# Designing a nanobody against a halobacterial SpoVT-AbrB protein

The target is a SpoVT-AbrB domain-containing protein from Halobacteria.

Target sequence, possibly one domain of the protein: MASHGMDRRTISRRGQLTVPESLESDSIVTVDEPAVWGTHEDGTVAVLSRTRDVIDTHPELTVAGTSVPDATGTVAVPVPVFETVAGIEPRATVVFVSTQALRARGAVAVVSEQQFAGESKPVTSLARLEQVDGS

Starting nanobody, numbered sequentially along the chain: DVQLVESGGGVVQPGGSLRLSCVASGYISDFLLIGWYRQAPGKEREKVAHIGLYGGTYYADSAKGRFTISRDESKNTVYLQMNSLRPEDTAAYYCRAITSSSFTTYWGQGTLVTVSS

The two are predicted to dock like this:
């Protein structure tokens, strides 16, 4: 079963995202090396992977760009991810979905907390109060 | 590989309820998401709801407050409880899943829901 201690991160106002340490320890991302973003044609799933191969070998995925993690594990989310993946935008919270199968390929799925997680969202990180009103 | 079999569709009067089921064959523990789409005659297919690997849910605006998606991993089944049905909900309803292992999409055959007075 997936862990309920799942990794959640909030995208900054400037479109930056600090990835969980587990992605580095699992070699999905490496400081100062490019990691590849893909988007699923479903319009609700993004993929972050060590190599382009995961995206290129799956016809339902499209390359959306690359990011180079800095020493703190922070990446810039490519603009096509914001344009394509519902619920992924600056200031949104994303969930990193990590399964044994994904780790074996050097990949993780990145999805909107709003659309994929069932727990109530904390409103303390909200720069705008509409999330409080939409609860 | 994976087969999705829907059931529970039928004819119901406005205000009625239906519970759709989607039974998966094989292993569903690694589904990234599984959910429901619908297509009314002459319209494009639209997402209705999905449930993710960690149990989080998504509902289209047309479904919020009336429909509830859930899953029972012991039965490899996902349910869509549809309450307060309206004629606009008339459509073929399709189960769809995306696996985390290959990002492959699987579709069910569809089950018809007709809401008529």

Every structure and binding effect described here is predicted by computation, not measured.

## Variant 1: L33D/R96M

In the binder, L33 of CDR1 lightly touches target residues D42, T44 and V45, while R96 of CDR3 lies against D42 and forms a salt bridge with it.

The predicted effect is negative, and the starting design remains the current lead. No reliable binding pose emerges. Aspartate brings a negative charge near target D42 just as methionine removes a polar partner for it, so either edit could be responsible.

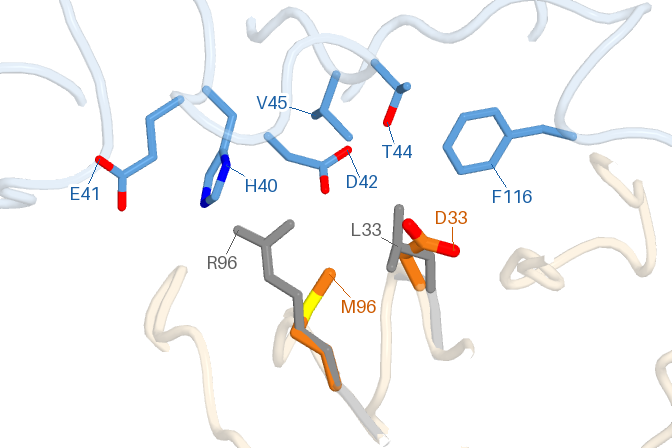
L33D/R96M laid onto the earlier pose near target D42, T44 and V45, with old side chains in gray, new ones in orange and target residues in blue. In every panel, a dashed line is a polar contact in that particular model; a bond that most other predictions lack is treated as absent in the text.

## Variant 2: F103K

The ring of binder F103, in CDR3, rests against target V47, H58, L61 and L102. Its backbone hydrogen-bonds to target H40.

Predicted affinity is lower, and the edit is dropped. The model cannot place this variant with confidence. A charged lysine is probably a poor match for such a largely nonpolar patch.

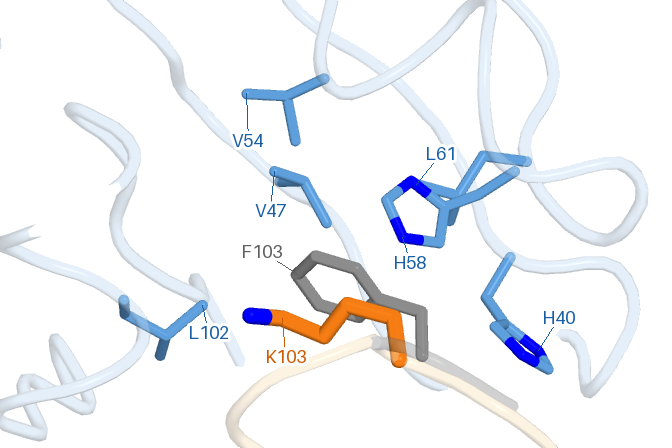
F103K overlaid on the earlier pose among target H40, V47, H58, L61 and L102.

## Variant 3: Y58T/S102Q

Binder Y58, in CDR2, leans on target Q115. Binder S102, in CDR3, makes a backbone hydrogen bond to target H58.

The pair gives a predicted loss and is set aside. Its pose is uncertain. Threonine may be too short to replace the ring's contact, or glutamine may crowd the loop, but the two effects cannot be separated.

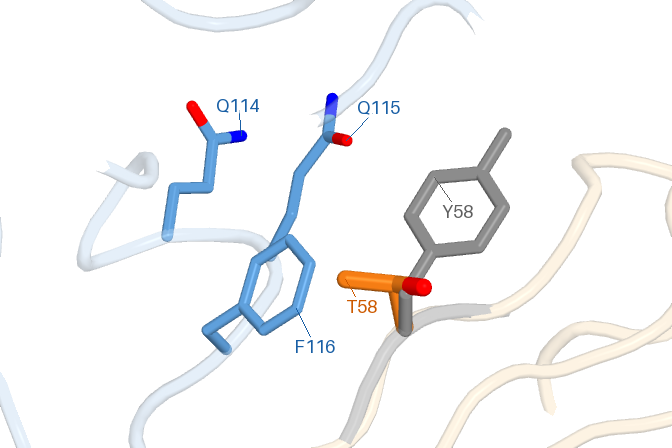
Y58T superimposed on the earlier pose beside target Q114, Q115 and F116.

## Variant 4: S100Y

The small CDR3 residue S100 sits against target L102.

With tyrosine here, the predicted effect is negative, so serine stays. No dependable complex is obtained. A ring could in principle cover more of the target leucine, but there may be too little room for one.

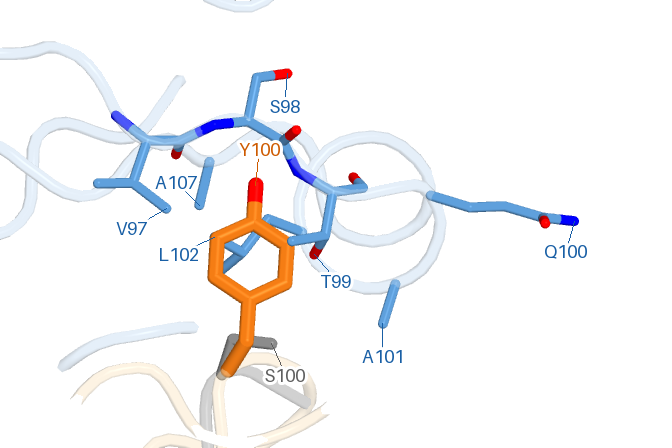
S100Y laid onto the earlier pose near target T99, A101 and L102.

## Variant 5: F103L

This edit returns to binder F103, which contacts target V47, H58, L61 and L102 and bonds through its backbone to H40.

The result is a large predicted gain, and the variant becomes the current lead. L103 keeps the contact with target L102 and the bond to H40. It gives up the other packing but adds a backbone hydrogen bond to target H58. Elsewhere, binder L32 trades target A109 for F116, and binder Y54 gains a backbone-to-backbone bond with F116.

Leucine, unlike lysine, preserves the nonpolar character of the position, and its smaller size probably lets the backbone settle more favorably. A side chain that touches more residues is not necessarily the better fit.

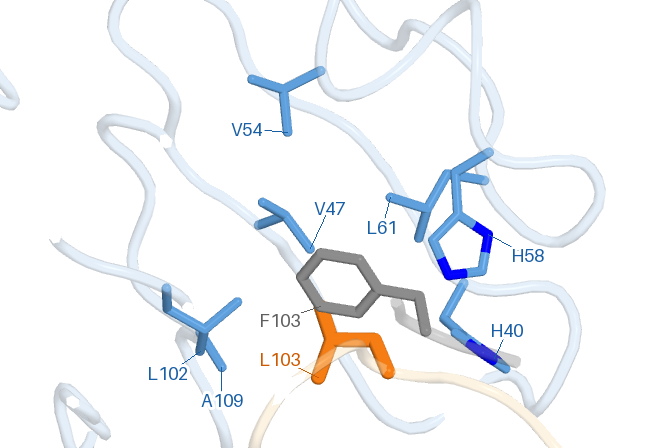
F103L with target H40, V47, H58, L61 and L102.

## Variant 6: Y58S/T104R

Binder Y58 rests on target Q115, whereas T104 in CDR3 only grazes target H58 and E60.

Predicted affinity falls, and the current lead is unchanged. S58 hardly reaches Q115, and R104 remains peripheral, forming no salt bridge with E60. Binder K47 also loses its salt bridge to target D42, and binder H50 its contact with target F116. Removing the tyrosine may loosen this side of the interface, though the arginine could contribute.

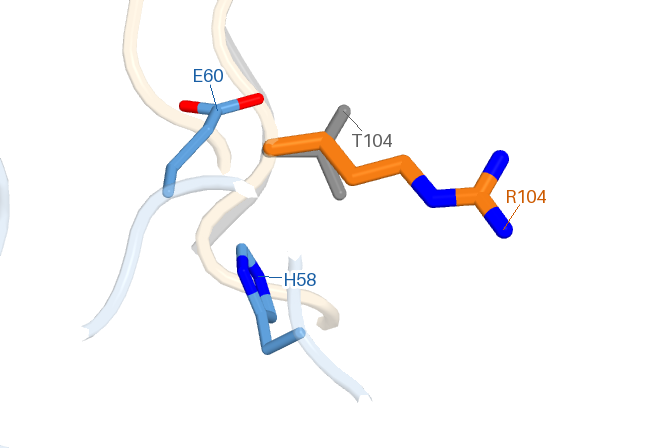
T104R beside target H58 and E60.

## Variant 7: G52W/T104D

G52 in the binder's CDR2 has no side chain and makes only slight contact with target Q115 and F116. Binder T104 is similarly marginal beside target H58 and E60.

The predicted effect is strongly negative, and both edits are discarded. Locally, each adds something: W52 contacts target V45, V111 and F116 and hydrogen-bonds to the backbone of Q115, while D104 bonds to target H58. However, the pose shifts. Binder Y54 picks up target H4, but binder L32 and L33 lose F116, and binder H50 loses target T44. The tryptophan may win its contacts by displacing its neighbors, although the aspartate's role is not isolated.

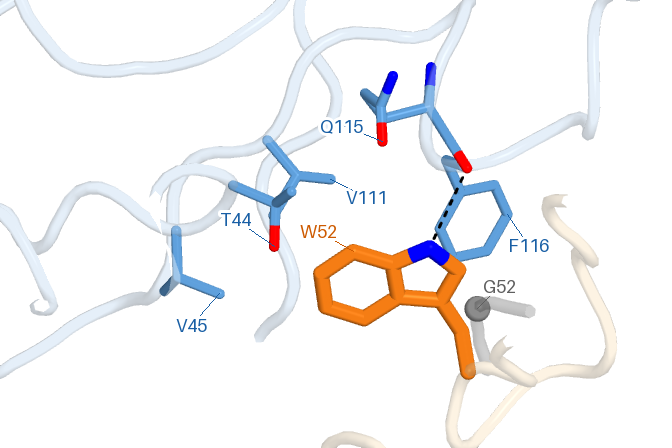
G52W among target T44, V45, V111, Q115 and F116.

## Variant 8: R96Q/T104K

Binder R96 supplies packing and a salt bridge to target D42. Binder T104 skims target H58 and E60.

Predicted affinity is much higher, making this variant the current lead. Q96 hydrogen-bonds to D42, while K104 still makes little contact. The binder's framework residue K47 now lies against target D42 and T44, and binder Y58 also reaches T44.

Glutamine may let these neighbors approach more closely while still giving D42 a polar partner, which the earlier methionine could not. Lysine might also complement the acidic E60 from a distance, so neither edit can take sole credit.

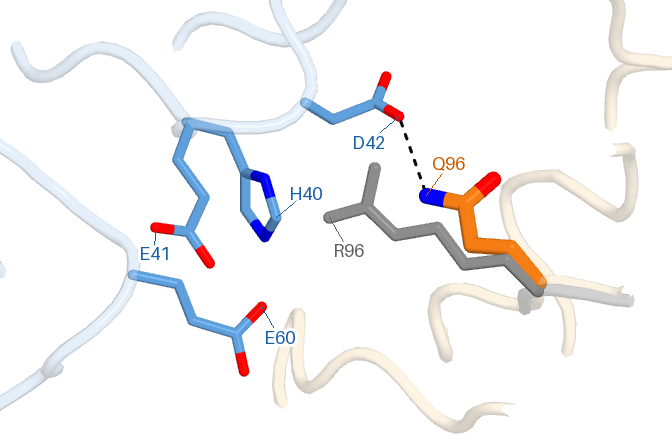
R96Q near target H40, E41, D42 and E60.

## Variant 9: L32I/I98Y

Binder L32, in CDR1, nestles against the hydrophobic target residues V45, V97 and F116. Binder I98, in CDR3, contacts target H40 and D42.

A large predicted loss follows, and neither edit is kept. The binding pose is no longer well defined. Isoleucine branches closer to the backbone than leucine, and tyrosine is much bulkier than isoleucine, so either could spoil a close fit.

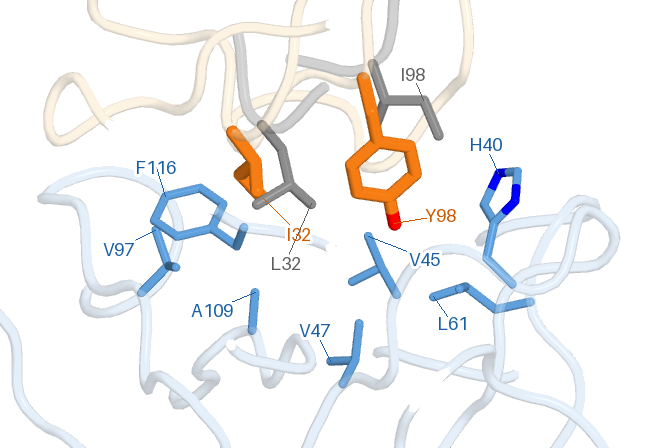
L32I/I98Y with target H40, V45, V47, V97 and F116.

## Variant 10: L32S/Y58L

Binder L32 covers target V45, V97 and F116, and binder Y58 now spans target T44 and Q115.

The current lead stands, because predicted affinity is far lower. No convincing pose is found. Serine would leave the hydrophobic patch poorly covered, and leucine lacks the tyrosine's flat ring and reach. Both are plausible causes.

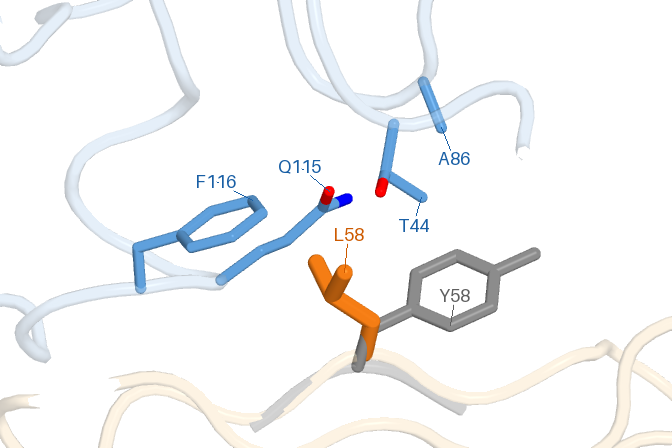
Y58L overlaid on the earlier pose near target T44, A86, Q115 and F116.

## Variant 11: T57Q/L103N

T57 in the binder's CDR2 brushes target Q114 and Q115. Binder L103 touches target L102 and makes backbone bonds to H40 and H58.

Together the edits have a strongly negative predicted effect and are not carried forward. The model gives no trustworthy pose. Asparagine is close to leucine in size but polar, so the result agrees with the lysine variant in suggesting that position 103 needs a nonpolar side chain. A contribution from T57Q cannot be excluded.

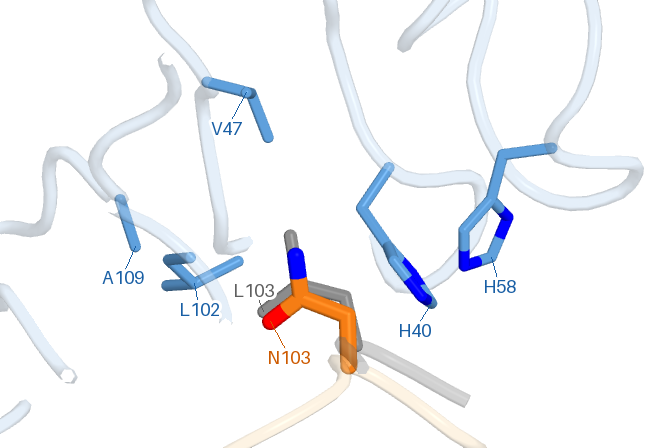
L103N laid onto the earlier pose among target H40, V47, H58 and L102.

## Variant 12: I98P/S102T

Both edits fall in CDR3, where I98 lies against target H40 and D42, and the backbone of S102 bonds to target H58.

Predicted affinity drops sharply, so the current lead is retained. The variant's placement is unresolved. Proline restricts the backbone and removes its amide hydrogen, while threonine adds a branch next to the main chain. Either might distort a loop that binds largely through its backbone.

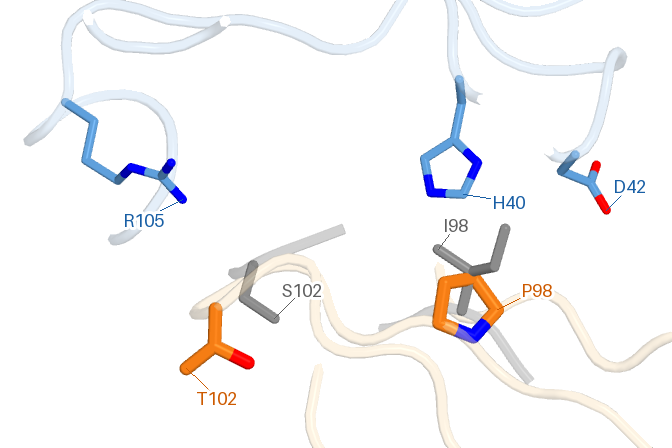
I98P/S102T superimposed on the earlier pose with target H40, D42 and R105.

## Variant 13: G52R/I98L

Binder G52 sits at the fringe of target Q115 and F116, and binder I98 meets target H40 and D42.

This combination brings a large predicted loss and is dropped. There is no reliable pose to inspect. Arginine, like tryptophan before it, may be too large for the space at position 52. The milder-looking change to leucine could also matter.

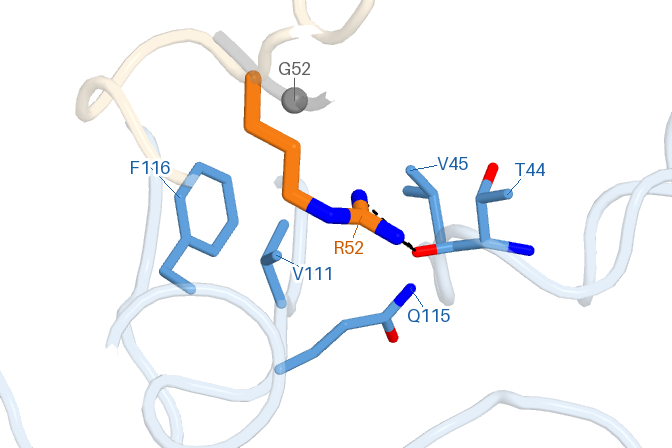
G52R near target T44, V45, V111, Q115 and F116.

## Variant 14: L53I/S101D

L53 in the binder's CDR2 is in marginal contact with target V97 and F116. S101 in CDR3 only just meets target T99, A101 and L102.

The predicted effect is positive, and this variant takes over as the current lead. I53 now rests firmly against V97. D101 stays peripheral, and binder S100 loses a backbone hydrogen bond to target T99. A better fit of the branched isoleucine against the valine is the visible explanation, but the aspartate is not tested separately.

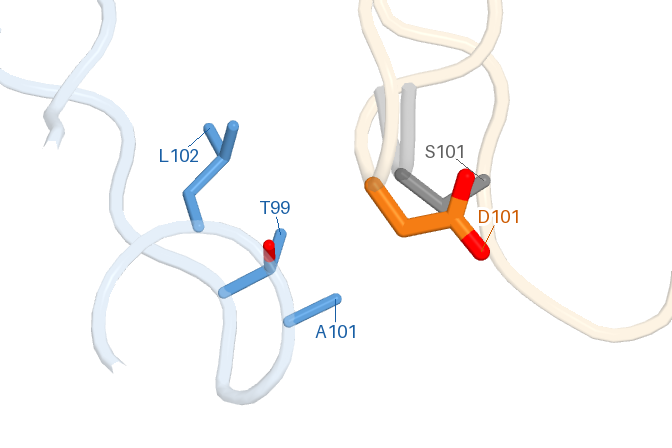
S101D beside target T99, A101 and L102.

## Variant 15: Y54F/L103F

Binder Y54, in CDR2, contacts target M6, V95 and A117 and pairs its backbone with that of F116. Binder L103 touches target L102 and bonds to H40 and H58.

Predicted affinity is much lower, and both edits are rejected. F54 keeps M6, A117 and the backbone bond, exchanging V95 for target V123, L126 and L129. F103 reaches target V47 and A109 but loses the bond to H58.

Binder K47 and T105 gain hydrogen bonds to target T44 and H40, respectively. Target D42, however, loses its bonds from binder Y37 and Q96 and its packing with K47. Since F103L alone gives a large predicted gain, reversing it probably explains part of this loss. The effect of Y54F remains uncertain.

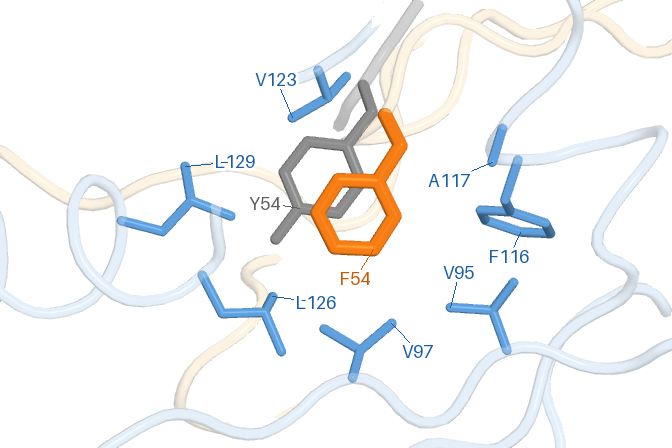
Y54F with target V95, F116, A117, V123, L126 and L129.

## Variant 16: Y58S/S102A

In the current lead, binder Y58 lies against target Q115, and binder S102 makes its backbone bond to target H58.

The outcome is a large predicted loss, and the edits are not kept. A102 preserves the bond, but S58 scarcely touches Q115. The pose moves, binder K47 loses its packing with target D42 and T44, and binder H50 loses T44. The resemblance to variant 6 suggests that the tyrosine steadies this region, although it is never changed alone.

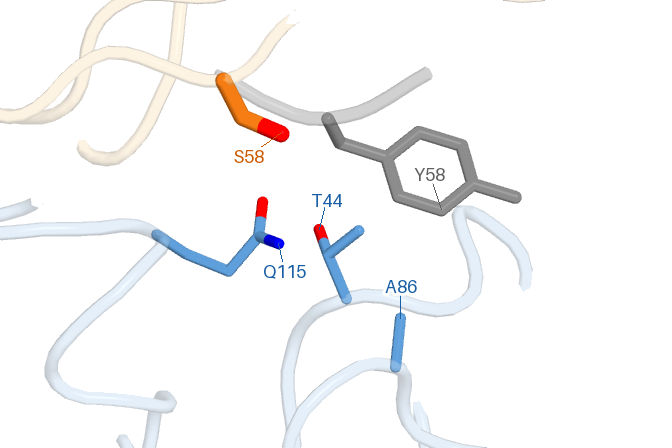
Y58S near target T44, A86 and Q115.

## What the target wants from a binder

The best design overall is variant 14, which carries L53I/R96Q/S101D/F103L/T104K. Its predicted affinity is far higher than that of the starting nanobody, and its interface is modelled with confidence.

Final sequence: DVQLVESGGGVVQPGGSLRLSCVASGYISDFLLIGWYRQAPGKEREKVAHIGIYGGTYYADSAKGRFTISRDESKNTVYLQMNSLRPEDTAAYYCQAITSDSLKTYWGQGTLVTVSS

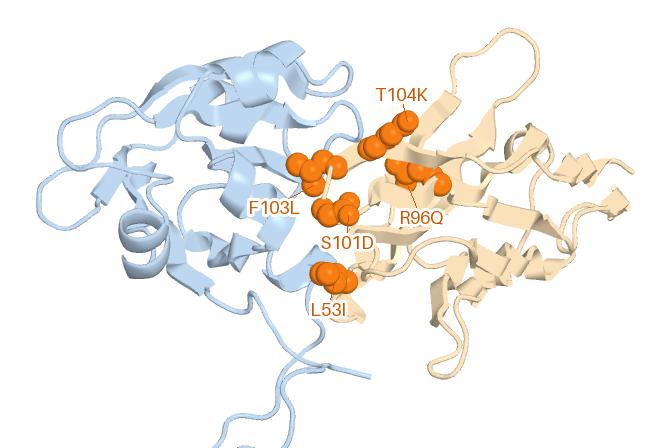
The final complex, with the target in pale blue, the binder in pale orange and side chains that differ from the start as orange spheres.

The predictions favor hydrophobic cover for target V45, V97 and F116, shared among binder L32, L33, H50 and I53. Binder Y54 extends this surface to target M6, V95 and A117. The backbones of Y54, G55 and G56 bond to F116, while binder H50 and Y58 engage target Q115.

Around target D42, the predictions favor polar partners: hydrogen bonds from binder Y37 and Q96 and a salt bridge from K47, with I98 alongside. A second salt bridge from position 96 appears unnecessary.

In CDR3, the clearest predicted preference is for a medium-sized nonpolar side chain at binder position 103, where leucine contacts target L102. The backbones of binder S102, L103 and T105 hold target H58, H40 and E60. Binder positions 101 and 104 are peripheral and accommodate the charges of D101 and K104.

The predictions argue against charge or an aromatic ring at binder position 103 and against a bulky ring at 100. Less firmly, because the edits come in pairs, they disfavor a polar amide at 103, large side chains at 52, and replacing L32, Y58, I98 or S102. New local contacts are not favored when they come at the expense of those around target D42 and F116.